Q: The target is an HMA domain-containing protein from Pseudobdellovibrionaceae.

Target sequence: MKSVLIALTIFSSAAFAETTTFTVEGMHCSGCKHMISEKVCKNEKLTADIESCNVSITNMKKQTGKVVLVSKKDKKIDLAEAKKSISAAGEEYKVTKEETK

Starting minibinder: SNETRQRYFRRFGRILQRAGVRSQQQMERFFDLLWRVMKRFERRLPEREYEMRMEQLLERLEREAENGEGAEQRIYQILRRAA

Computed backbone of the complex, before any changes:
């Protein structure tokens, strides 16, 4: 079979939209989502690459929430800058998990 | 300042607990409303006047939380009018 090119199959070089979810601890009240959202979702270093930005509290008793960033098609969000922005919203906010899919 | 906003949030959380607000959904609705008030005041007022207005607002809400029956609805109406 002259299928070496078939086995090569053209790798899609385009990155589609990616979803990154940060688990954040230290969200001691419902207002914390607003503090974090202001620093992350309005950060000019990030907004050009973000399709959507959502901050929510997932467990109020454990003071745990999530930051969900969906990138624009073929864009990559600067995740180090995003984590820096979460920390800038307050010293108590700790990113304990990061998942990108 | 982030520290000032966090002091207000902690104080407001205590107000809501005293007023009988228990569910996370209701707590979030109240905090969303407080946030709108805070942003409106921050845009319109110099910092010293902002802090004075927020202190006055929170003191009023504390009094409503102490008045027992109907406190949650009165707090809601005060915040809605301020937003």
């Amino acid at each position: 079979m002259k299928s070496v090119l078939i086995a090569l199959t053209i790798f899609s070089s385009a990155a589609f939209a990616e979803t990154t979810t940060f688990t954040v601890e230290g969200m001691h009240c419902s207002g914390c989502k607003h503090m974090i959202s202001e620093k992350v979702c309005k950060n000019e270093k990030l907004t050009a690459d973000i399709e959507s930005c959502n901050v929510s509290i997932t467990n109020m008793k454990k003071q745990t929430g999530k930051v969900v960033l969906v990138s624009k098609k073929d864009k990559k969000i600067d995740l180090a800058e995003a984590k820096k922005s979460i920390s800038a919203a307050g010293e108590e906010y700790k990113v304990t998990k990061e998942e990108t899919k | 300042s982030n520290e000032t906003r966090q002091r207000y949030f902690r104080r407001f959380g205590r107000i809501l607990q005293r007023a009988g607000v228990r569910s996370q959904q209701q707590m979030e609705r109240f905090f969303d409303l407080l946030w709108r008030v805070m942003k409106r005041f921050e845009r319109r007022l110099p910092e010293r006047e902002y802090e004075m207005r927020m202190e006055q607002l929170l003191e009023r809400l504390e009094r409503e939380a102490e008045n027992g029956e109907g406190a949650e609805q009165r707090i809601y109406q005060i915040l809605r009018r301020a937003a």

A: Every structure and binding outcome here is computed, not measured.

Q: Would the E28S, F31L variant be a stronger or a weaker candidate for binding?

A: Far weaker, the prediction suggests. In binder helix 2, Glu28 rests on target Ser30 and forms a salt bridge with Lys33, while Phe31 covers target Cys29, Ser30 and Gly31. The variant has no reliable placement, and this trial cannot separate the substitutions. The starting design remains the baseline.

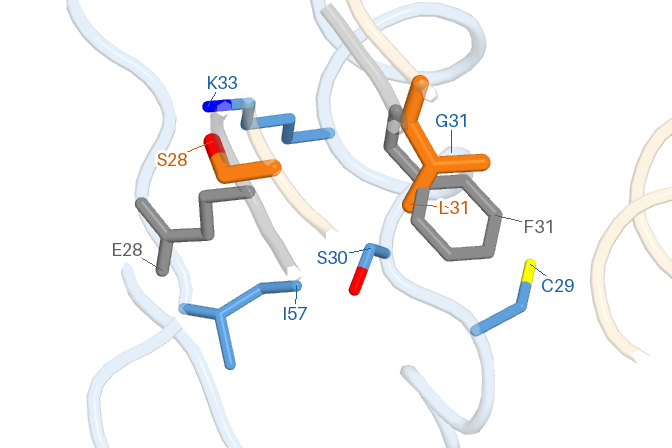
E28S and F31L near target Cys29, Ser30, Gly31 and Lys33, with old side chains gray, new ones orange and target residues blue. Dashes in these pictures mark polar contacts in a single prediction; the discussion ignores those that don't recur across predictions.

Q: How would Q24Y with D32N change the interaction?

A: It is predicted to weaken it. In helix 2, Gln24 lies against target Met60, whereas Tyr24 finds no lasting partner. Asn32 keeps Asp32's hydrogen bond to target His34 but, being neutral, loses the salt bridge to Lys33. Either loss could matter.

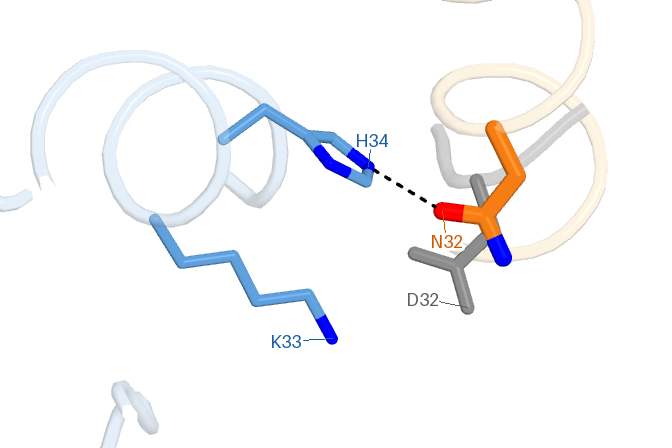
D32N beside target Lys33 and His34.

Q: Does N2P make this binder stickier?

A: No, less sticky, as modelled. Asn2, in helix 1, touches target Met35 and hydrogen-bonds to the backbone of Ala88 and Ala89. Proline only grazes them and cannot donate a hydrogen bond, which may explain the decline.

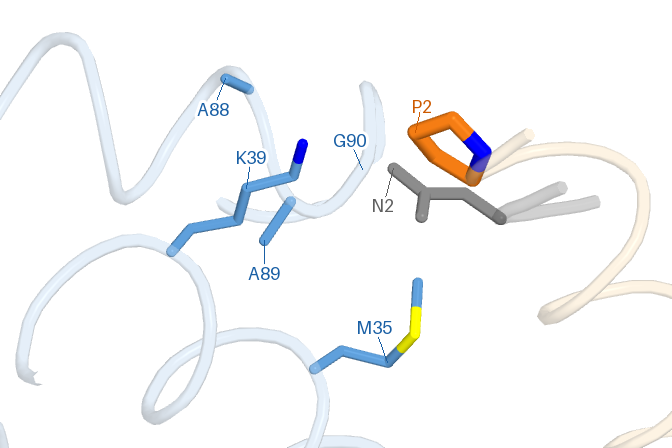
N2P near target Met35, Ala88 and Ala89.

Q: Is F31L alone likely to gain or lose affinity?

A: It is expected to lose a great deal. Phe31's flat ring lies across target Cys29 to Gly31, while the leucine variant has no dependable bound arrangement. Glycine leaves the backbone accessible, and a smaller, branched side chain probably covers it poorly.

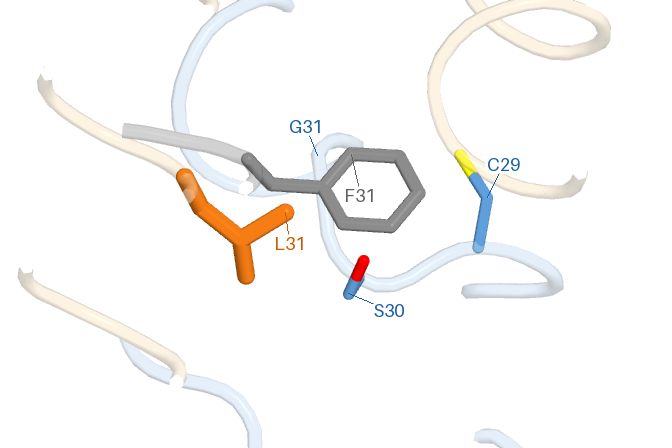
F31L against target Cys29, Ser30 and Gly31.

Q: Before I order R5H with W35S, does the pair hurt binding?

A: Yes, predicted binding suffers badly. Arg5 in helix 1 touches target Met35 and pairs with Glu38; Trp35 in helix 2 lies against target His34, Met35 and Glu38. Both replacements are shorter, and the variant cannot be placed with confidence. Their separate effects are unresolved here.

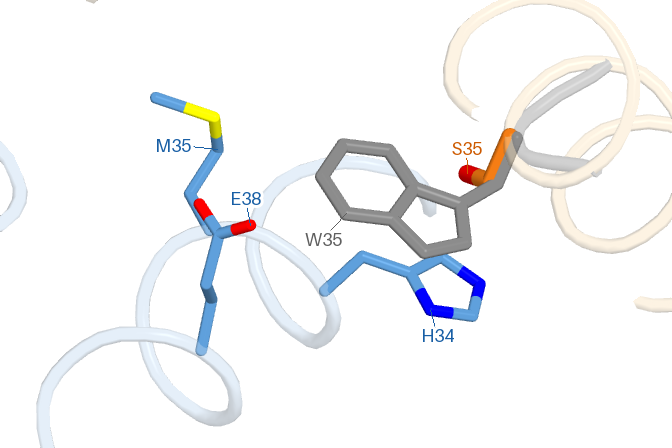
W35S near target His34, Met35 and Glu38, with the variant laid onto the earlier design's pose.

Q: Does W35N outperform the baseline?

A: No, it is predicted to underperform severely. No trustworthy complex emerges, presumably because small, polar asparagine cannot replace the broad indole surface against target His34, Met35 and Glu38.

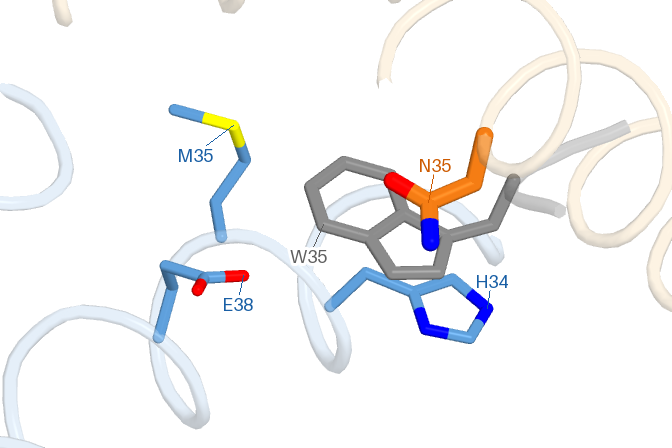
W35N beside target His34, Met35 and Glu38.

Q: Would D32Q be a stronger or a weaker candidate?

A: Much weaker, by prediction. Binder Asp32 engages target Lys33 and His34, but with glutamine the docking becomes uncertain. Removing the charge and lengthening the side chain may spoil both interactions.

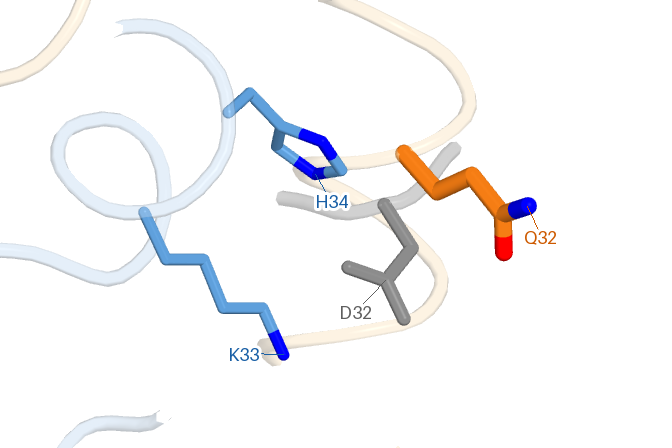
D32Q near target Lys33 and His34.

Q: How would Q24F with E28M change the interaction?

A: It would weaken the modelled interaction sharply. Hydrophobic groups replace Gln24, beside target Met60, and Glu28, beside target Ser30 and Lys33. Methionine cannot form the salt bridge, but without a reliable structure the cause stays open.

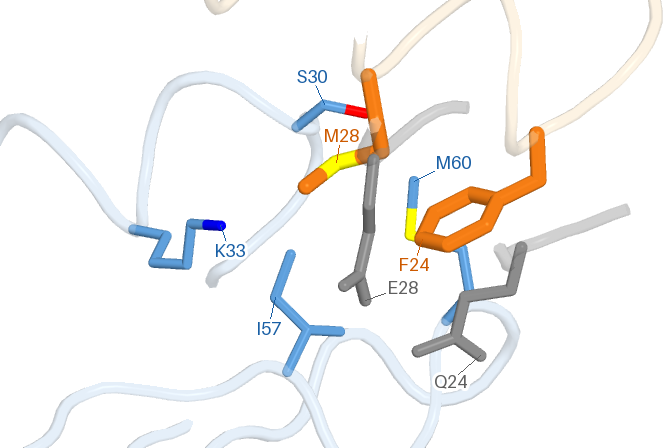
Q24F and E28M near target Ser30, Lys33, Ile57 and Met60.

Q: Does G13M with E72R make the binder stickier?

A: Yes, stickier in the prediction. Gly13 in helix 1 has no stable target contact, whereas Met13 reaches target Cys29. Position 72, in helix 4, makes no steady contact with either side chain. Added hydrophobic packing is a plausible reason, though neither substitution is tested alone. Both enter the baseline.

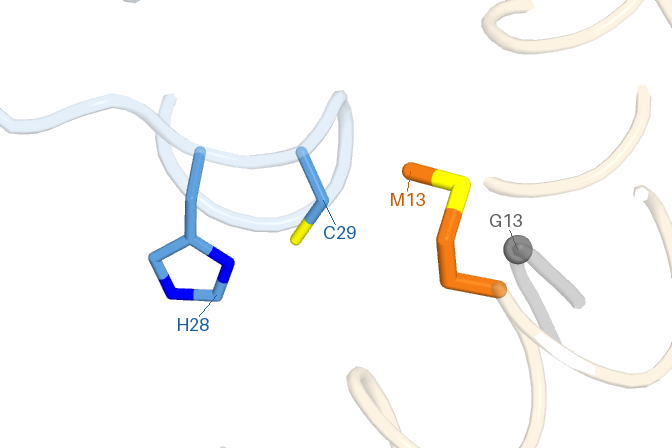
G13M beside target His28 and Cys29.

Q: Is W35H likely to gain or lose affinity?

A: It is expected to lose heavily. Tryptophan's packing on target His34, Met35 and Glu38 gives way to an uncertain placement. Histidine is aromatic, but probably too small and polar for this patch.

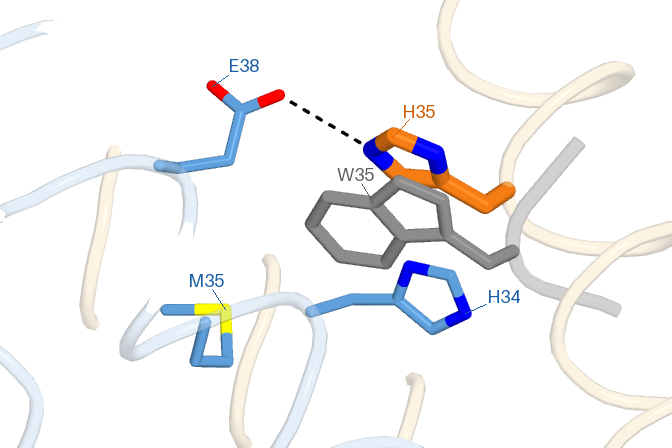
W35H near target His34, Met35 and Glu38.

Q: Before E28N with F31H goes on my order sheet, does it hurt binding?

A: Yes, computed binding suffers. Asn28 hydrogen-bonds to target Ser30 but lacks the Lys33 salt bridge. His31 still touches target Ser30 but leaves Cys29 and Gly31. Binder Asn2, Gln6 and Gln24 also lose hydrogen bonds, suggesting a wider disturbance.

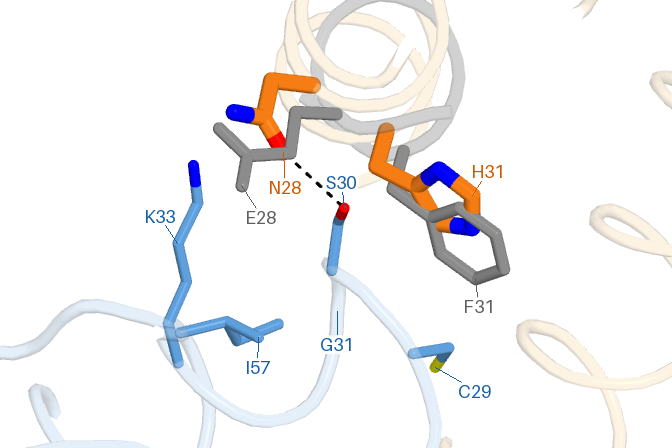
E28N and F31H near target Cys29, Ser30, Gly31 and Lys33.

Q: Does N2L with F31Y outperform the baseline?

A: No, its predicted binding falls far short. Leu2 touches target Met35 and Ala89 but cannot make asparagine's hydrogen bonds to the backbone. Tyr31 retains the ring's contacts. Elsewhere, binder Gln6 loses target His28 and Tyr93, and binder Phe9 loses target Cys29. Neither substitution can be blamed alone.

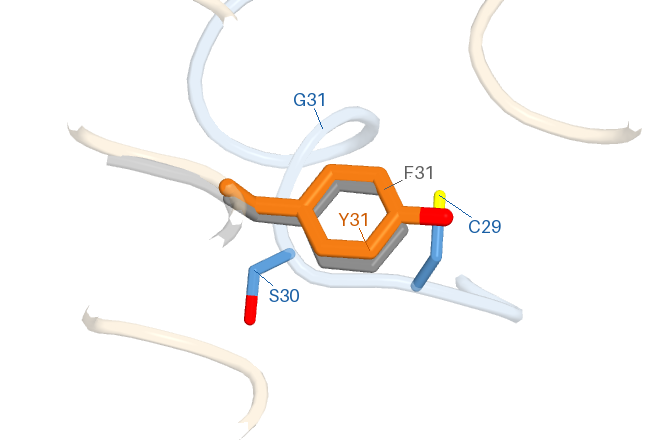
F31Y against target Cys29, Ser30 and Gly31.

Q: Would Q6H with Q24Y be a stronger or a weaker candidate?

A: Neither; the predictions seem equivalent. Gln6 in helix 1 hydrogen-bonds to target His28, Glu92 and Tyr93. His6 gives up the His28 bond but adds packing on target Met35 and Tyr93. Tyr24 rests on target Ile57 and Met60, losing the hydrogen bond that Gln24 now makes to Ile57's backbone. The baseline stays.

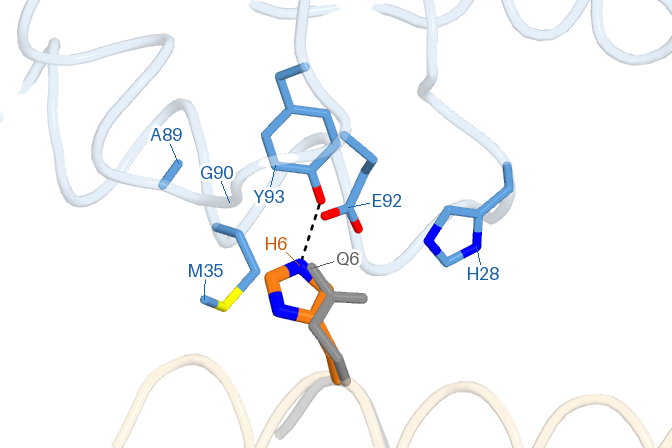
Q6H among target His28, Met35, Glu92 and Tyr93.

Q: How would N2W with Q6K change the interaction?

A: It is predicted to weaken it greatly. Trp2 lies against target Met35, Glu38 and Lys39, abandoning the backbone hydrogen bonds. Lys6 trades glutamine's hydrogen bonds for contact with target Met35 and a salt bridge to Glu92. Binder Trp35 also loses target Met35. The new contacts apparently cannot compensate.

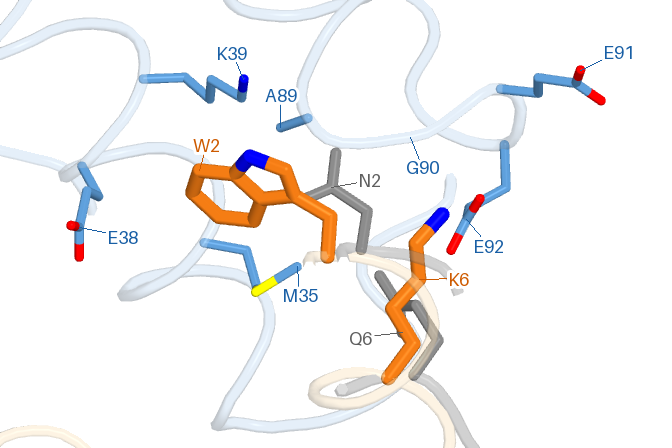
N2W and Q6K near target Met35, Glu38, Lys39 and Glu92.

Q: Does R5I make the binder stickier?

A: No, it is modelled as less sticky. Ile5 preserves the packing on target Met35 but loses the salt bridge to Glu38, so arginine's charged tip probably contributes.

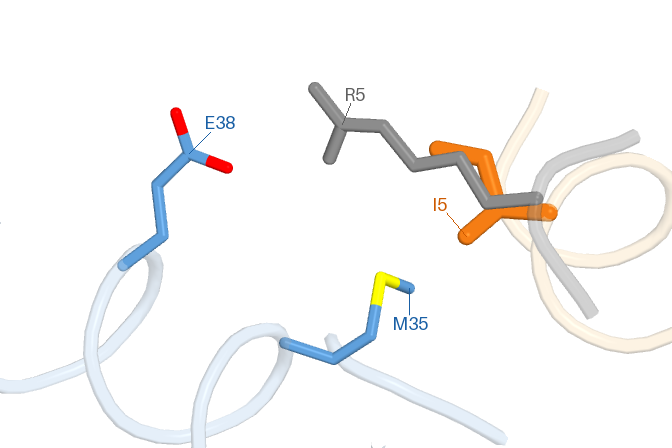
R5I beside target Met35 and Glu38.

Q: Is Q6H alone likely to gain or lose affinity?

A: It is expected to gain. His6 again loses target His28, keeps hydrogen bonds to Glu92 and Tyr93, and nestles against Met35 and Tyr93. Its ring seems to suit this partly polar, partly hydrophobic site, and the result suggests that Q24Y offsets the benefit when they are paired. Q6H joins the baseline.

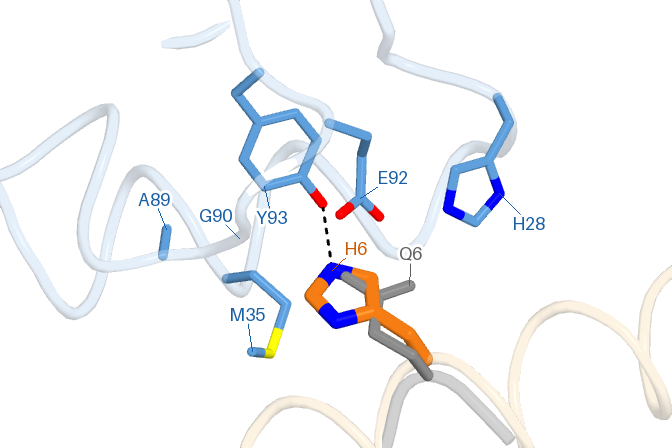
Q6H near target His28, Met35, Glu92 and Tyr93.

Q: Before I order R10K with E28Q, does the pair hurt binding?

A: Yes, predicted binding drops steeply. Position 10 in helix 1 only brushes target His28 with either side chain. Gln28 loses the salt bridge and scarcely reaches target Ser30 and Lys33. That is the likelier cause, although the trial does not isolate it. Neither substitution is kept.

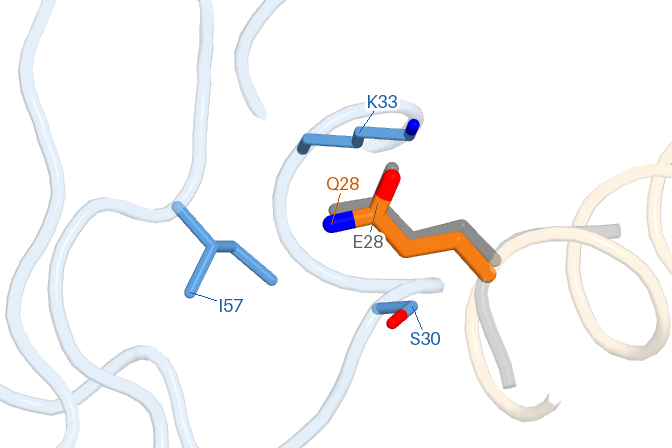
E28Q near target Ser30, Lys33 and Ile57.

Q: Which design is best overall?

A: The one carrying Q6H, G13M and E72R. It has a confidently modelled interface and is predicted to bind far better than the start.

Final sequence: SNETRHRYFRRFMRILQRAGVRSQQQMERFFDLLWRVMKRFERRLPEREYEMRMEQLLERLEREAENGEGARQRIYQILRRAA

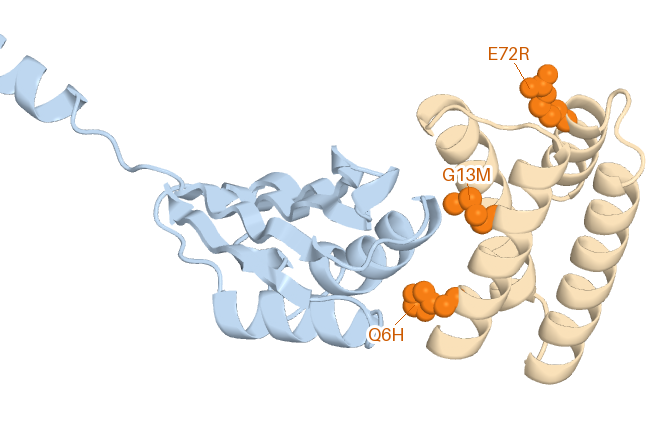
The final complex, with the target pale blue, the binder pale orange and the Q6H, G13M and E72R side chains as orange spheres.

Q: What does this target want from a binder?

A: The predictions favor broad rings bordered by specific polar contacts. In helix 2, that means Phe31 over target Cys29 to Gly31, and Trp35 against target His34, Met35 and Glu38. Around them, Glu28 pairs with target Lys33, Asp32 hydrogen-bonds to target His34, and Gln24 meets target Ile57 and Met60.

In helix 1, they favor Asn2 bonding to the target backbone at Ala88, Arg5 pairing with target Glu38, and His6 combining packing with hydrogen bonds at target Glu92 and Tyr93. Met13 on target Cys29 looks useful, though it is never separated from E72R. Binder Phe9, Met27 and Lys39 also make contact but are untested.

The predictions argue against shrinking the binder's rings at 31 and 35, neutralizing its charges at 5, 28 and 32, or giving up hydrogen bonding at 2. The evidence for position 28 comes only from paired substitutions.